Q: The target is an ATP-cone domain-containing protein: MEQTKYVVKRRNHAHLYDERKVYGSAYAACYVVMLNHRACEKIANKVTKNITTLVHKKKTISSTEIFHHVIRELKKHNKNAAFMYETHRDIA

The starting binder is a nanobody, numbered sequentially along its chain: QVQLVESGGGLVQAGGSLRLSCAASERTDSIKVMGWFRQAPGKEREFVAAIKLSDGRTDYADSVKGRFTISRDNNKNTISLQMNSLKPEDTAVYYCAASFPGRDPYFGGFKMHWGQGTQVTVSS

Structure prediction before any mutation:
Amino acid sequence: MEQTKYVVKRRNHAHLYDERKVYGSAYAACYVVMLNHRACEKIANKVTKNITTLVHKKKTISSTEIFHHVIRELKKHNKNAAFMYETHRDIA
Amino acid sequence: QVQLVESGGGLVQAGGSLRLSCAASERTDSIKVMGWFRQAPGKEREFVAAIKLSDGRTDYADSVKGRFTISRDNNKNTISLQMNSLKPEDTAVYYCAASFPGRDPYFGGFKMHWGQGTQVTVSS
């Protein structure tokens, strides 16, 4: 069984890391700025791989850390998608 | 329900200017970003510009940087798009959009509301 990573949110709530949520959020950000589906899949896959590698190097990681890393990864591919991703998080 | 009303479209010669406006039907703190998209005949709708209503941060498509400026009013329910140095390839229906946080429990997504669009035609 692969090692499970936790996402530790503020106020000590812990959740299992789910790379599908990273993929879905990255895909949505690309889609809303009108990238075609092929581009959305390509970028979401690359972002997800990089974030998952980062998470697997740590026993725990906060959702805020993941959020900032996703922004940085999205900027490498499409700055407009990164803007949309960054601007829509409510801070808990 | 938020409704978006665009105005300011029209016909202009290449090199000219137009100013588009978009008013949200009601002020709502849940709108995070407003912006503009456009769709030329036979093409896909494309992103043009966006502004974060709370702090005024802006974002532009590369094709319009330096020519277009998005702005917001003081009460944050109206945005404008100043379009300078217009080119024939800027001809399109311009749609106002407003976006809200979605319900993705991990990172959120977002929901989009669209205006009906306003025609901009740039003659050569």

A: Structures and changes in binding are all predictions here, not measurements.

Q: What does F110N, in the nanobody's CDR3, do?

A: It brings a large predicted loss. Phe110 lies against the target's Ala28, Ala29, Val32, Met84 and His88, and with asparagine no reliable binding pose emerges. A small polar side chain probably cannot fill this mostly nonpolar patch.

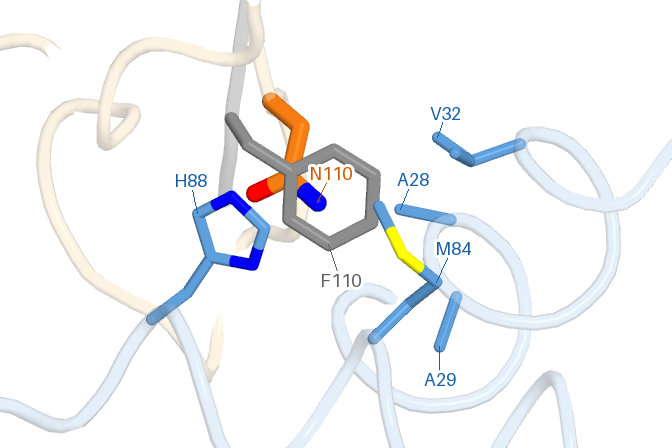
F110N near target Ala28, Val32, Met84 and His88, with the old side chain gray, the new orange and the target's residues blue. Here and below, any dashes link polar atoms that lie close in one sampled model; only those that persist from model to model count as bonds in the text.

Q: And V33I, in CDR1?

A: The modelled interaction gets weaker. Isoleucine keeps valine's contacts with target Phe83, Thr87 and His88 and adds Met84, so the contacts don't explain the loss.

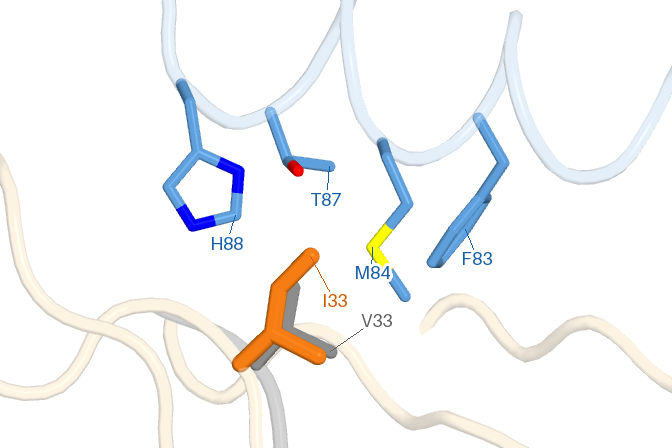
V33I with target Phe83, Met84, Thr87 and His88.

Q: What about P105L with M112T, both in CDR3?

A: The prediction is essentially unchanged. Neither proline nor leucine at 105 holds a steady contact. Met112 rests on target Val32, which threonine only grazes, so that contact may be dispensable. The starting design remains the baseline.

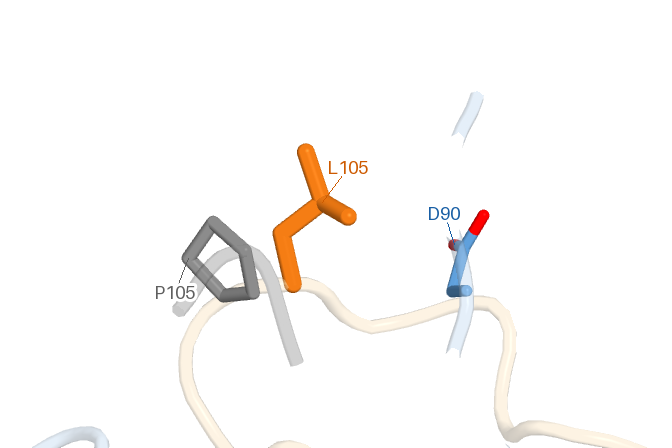
P105L near target Asp90, with the old binder laid onto the new pose.

Q: How does K52R in CDR2 fare with Y106E in CDR3?

A: The calculation strongly disfavors it. Lys52 sits against target Thr87 and Tyr106 brushes Asp18, but the mutant has no dependable pose. Glutamate near an aspartate could be repulsive, though either substitution might be responsible.

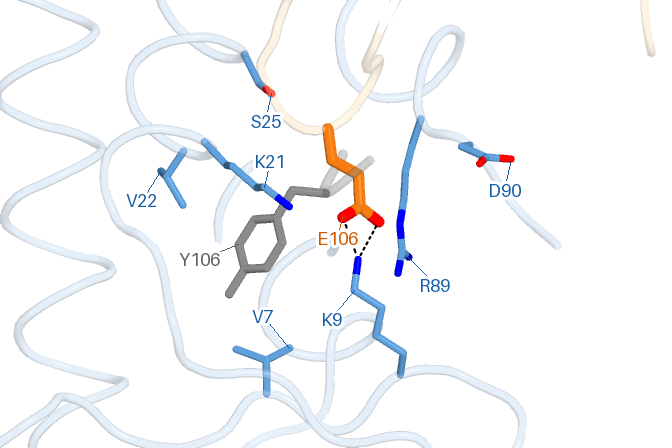
Y106E with target Lys9, Lys21, Ser25 and Asp90.

Q: What comes of D59S in CDR2 with S99R in CDR3?

A: There is no clear predicted change. Ser59 keeps aspartate's hydrogen bond to target Asn80 and its contact with Phe83. Arg99 trades serine's hydrogen bond to His88 for bonds to Thr87 and the Met84 backbone, while binder Lys32 and Val33 lose His88. Gains and losses may cancel.

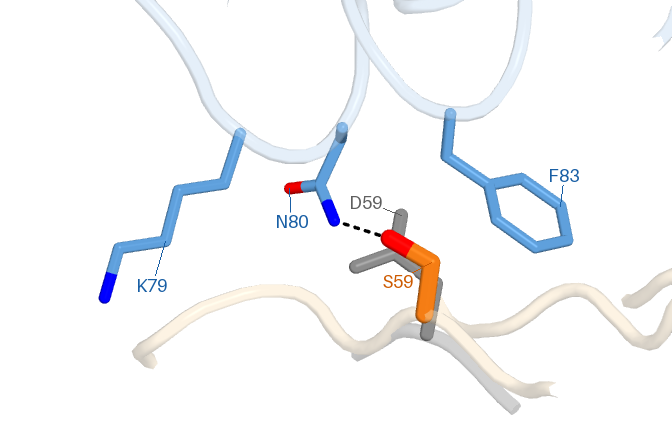
D59S with target Lys79, Asn80 and Phe83.

Q: And the CDR3 pair F100Q and P101L?

A: That gives a predicted loss. Gln100 skims target His88, as phenylalanine does. Leu101 settles against His88, which proline hardly reaches, and binder Lys32 picks up Asp90. These added contacts leave the result unexplained.

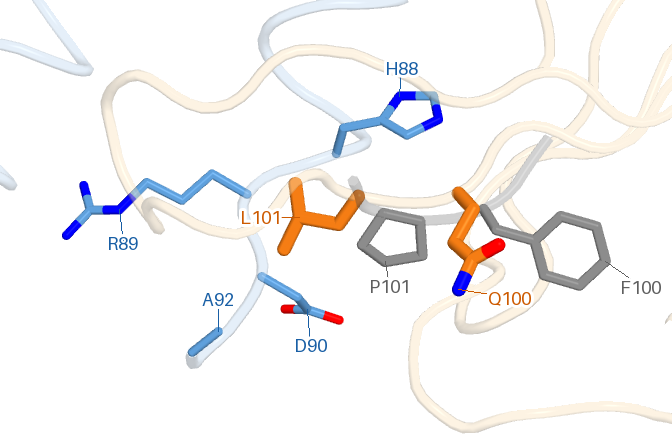
F100Q and P101L with target His88, Arg89 and Asp90.

Q: What happens with T58I in CDR2 and Y106L in CDR3?

A: Modelled binding weakens. Position 58 only grazes target Phe83 either way, while Leu106 lies against Lys9 instead of brushing Asp18. Neither substitution can be singled out as the cause.

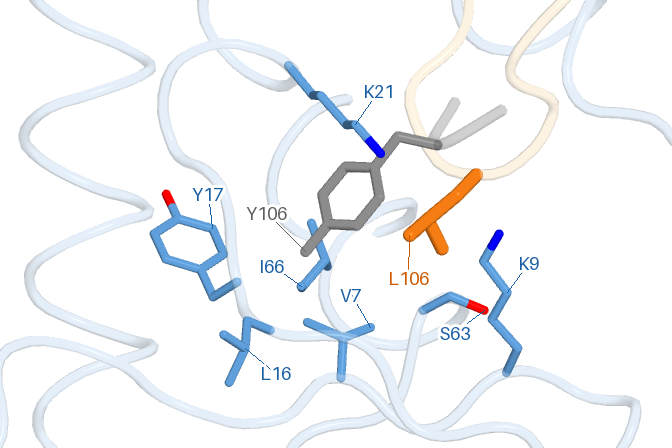
Y106L with target Lys9, Tyr17, Lys21 and Ile66.

Q: How about K52N with F107Y, in CDR2 and CDR3?

A: This mutant is disfavored by the calculation. Asn52 still meets target Thr87. Phe107 has no lasting contact, whereas Tyr107 reaches Lys21, Val22 and Ile66 and bonds through its backbone to Ser25. Losing lysine's charge near an acidic stretch of the target might outweigh that, but the pair isn't separated.

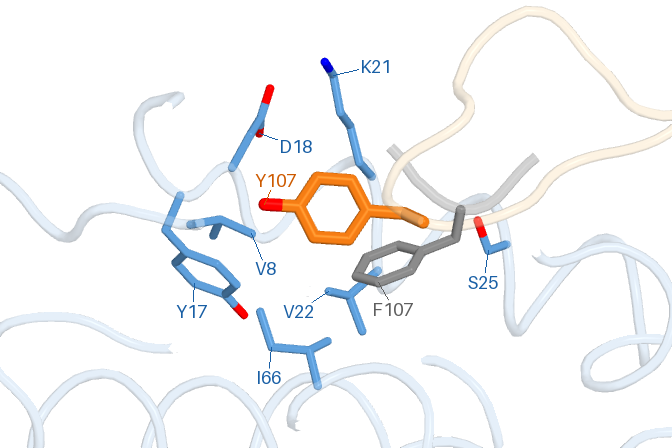
F107Y with target Lys21, Val22, Ser25 and Ile66.

Q: What does V33R in CDR1 do alongside Y106M in CDR3?

A: Predicted binding stays about level. Arg33 gives up target Phe83 but hydrogen-bonds to Thr87 and the Met84 backbone, and Met106 just touches Gly24. Binder Lys52 gains a salt bridge to Asp90, while Ser99 loses its bond to His88. Since arginine fits here, size alone seems unlikely to explain the V33I result.

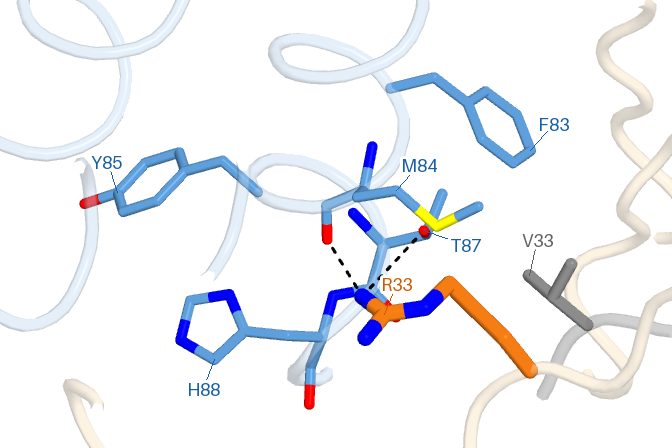
V33R with target Phe83, Met84, Thr87 and His88.

Q: And G108V, in CDR3?

A: The modelled interaction gets stronger. Glycine has no stable contact, but valine nestles against target Tyr85 and His88, and its backbone hydrogen-bonds to Ser25. Binder Asp104 also gains a salt bridge to Lys21, and Pro101 and Pro105 meet His88 and Arg10 respectively, though Lys32 leaves His88. The branched, nonpolar side chain plausibly anchors a loose loop. This mutant becomes the baseline.

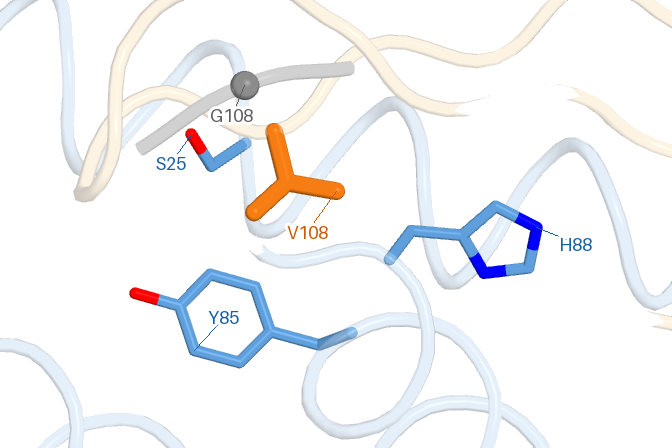
G108V with target Ser25, Tyr85 and His88.

Q: On that baseline, what do F100T and P101G in CDR3 do?

A: Together they yield a predicted gain. Thr100 grazes target His88 much as phenylalanine does, and Gly101 gives up most of proline's contact there. Binder Lys32 returns to His88 and the Phe107 backbone bonds to Ser25, while Tyr106 loses a backbone bond to Tyr85. Smaller residues may let the loop resettle. Both substitutions join the baseline.

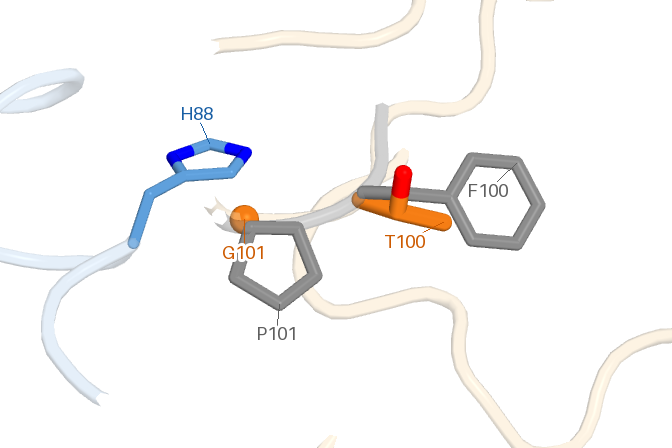
F100T and P101G with target His88.

Q: What about G109R, also in CDR3?

A: The calculation is largely indifferent. Neither residue engages the target steadily. Binder Tyr106 regains its backbone bond to target Tyr85 as Phe107 loses its bond to Ser25, apparently an even trade. Gly109 stays.

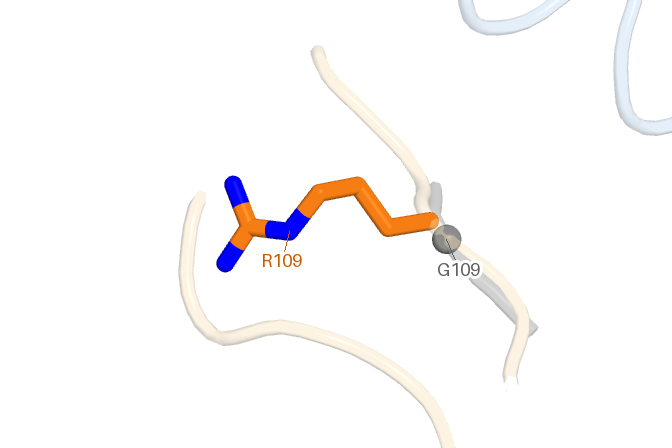
G109R, with no target residue close enough to be drawn.

Q: How do S99K and F110P fare together in CDR3?

A: The result is a predicted loss. Lys99 hydrogen-bonds to target Thr87 as well as His88, and binder Lys32 pairs with Asp90. But Pro110 keeps only Ala28 and Val32, dropping Ala29, Met84 and His88. Given F110N, the missing aromatic ring is the likelier cause, though it isn't isolated here.

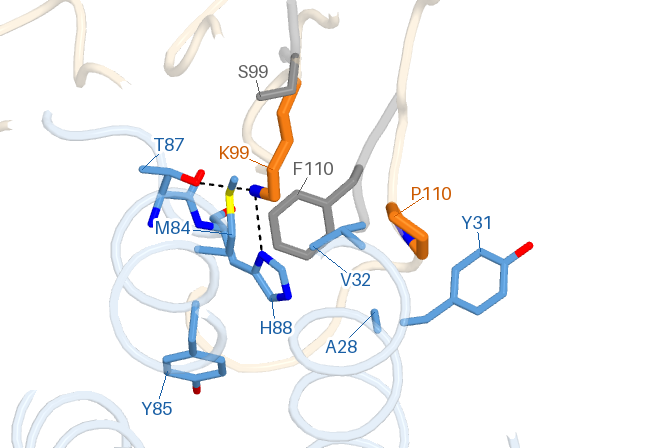
S99K and F110P with target Ala28, Val32, Met84, Thr87 and His88.

Q: And F110Y alone?

A: Modelled binding holds roughly steady. Tyrosine preserves phenylalanine's contacts and adds hydrogen bonds to the backbone of target Met84 and Tyr85, while binder Asp59 loses a salt bridge to Lys79. The ring seems to be what matters, with no net benefit from the hydroxyl. The baseline keeps Phe110.

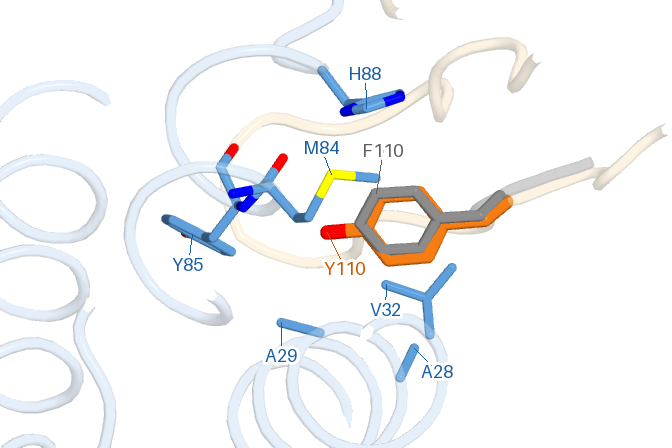
F110Y with target Ala28, Val32, Met84, Tyr85 and His88.

Q: What comes of R103Y with P105G, in CDR3?

A: The calculation favors the pair. Arg103 hardly reaches target Asp90, whereas Tyr103 lies against Arg89. Gly105 exchanges proline's contact with Arg10 for a backbone hydrogen bond to Arg89. Binder Tyr106 gains Tyr17 and Ser63, and Lys52 forms a salt bridge with Asp90, although Asp104 lets go of Lys21. An aromatic ring suits arginine's flat guanidinium group, and glycine may free the backbone, but credit can't be divided. Both enter the baseline.

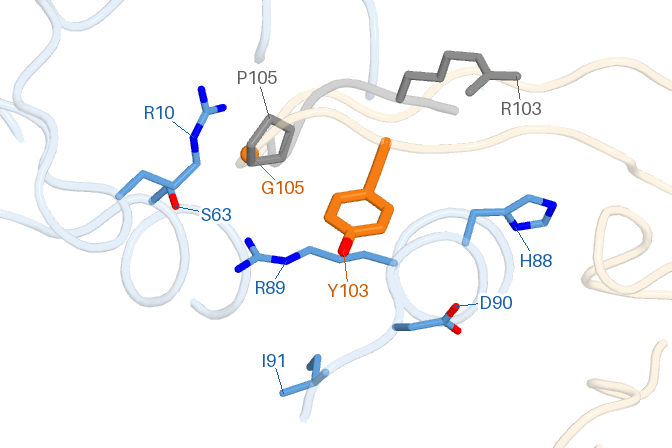
R103Y and P105G with target Arg10, Arg89 and Asp90.

Q: And G105R with V108Q, in the same loop?

A: The modelled interaction gets much weaker. Arg105 loses the backbone bond to target Arg89 and only brushes Asp90, while Gln108 keeps none of valine's hold on Ser25, Tyr85 and His88. The pose shifts, with binder Tyr103 leaving Arg89 for valine's former partners. Losing the nonpolar anchor would fit the G108V result, but Arg105 may contribute too.

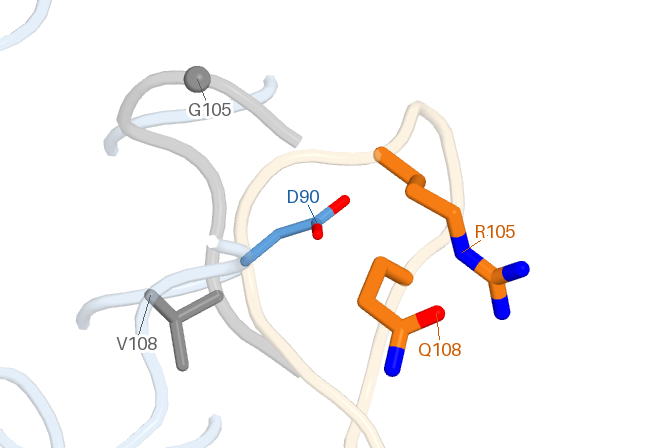
G105R and V108Q near target Asp90, with the old binder laid onto the new pose.

Q: Which design comes out best overall?

A: The baseline carrying F100T, P101G, R103Y, P105G and G108V, all in CDR3. It shows a large predicted gain over the start, and its interface is modelled with confidence.

Its sequence is: QVQLVESGGGLVQAGGSLRLSCAASERTDSIKVMGWFRQAPGKEREFVAAIKLSDGRTDYADSVKGRFTISRDNNKNTISLQMNSLKPEDTAVYYCAASTGGYDGYFVGFKMHWGQGTQVTVSS

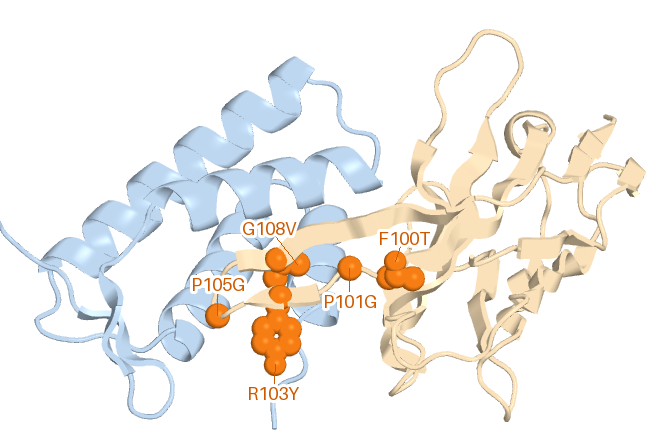
The whole final complex, target pale blue and binder pale orange, with side chains that differ from the start as orange spheres.

Q: What does this target want from a binder?

A: The predictions favor an aromatic ring at binder position 110, phenylalanine or tyrosine, covering the helical patch of target Ala28, Ala29, Val32, Met84 and His88. They also favor a compact nonpolar valine at 108, against Tyr85 and His88, with its backbone bonded to Ser25. Thr100 with Gly101, and Tyr103 with Gly105, are favored as pairs, the latter engaging target Arg89. In that loop, binder Tyr106 spreads across Tyr17, Lys21, Val22, Ser63 and Ile66.

Around this core, binder Lys52 and Arg57 pair with target Asp90 and Glu86, Asp59 and Asp62 with Lys79, and Asp104 with Arg10. Framework Phe37, Arg45 and Trp114 surround target Met34. None of these side chains is tested alone, so their individual importance is uncertain.

The calculation argues against removing the ring at 110 or placing isoleucine at 33 and, less certainly because they come in pairs, against replacing Lys52 or Val108. Extra contacts alone are a poor guide, since several mutants add them without any predicted gain.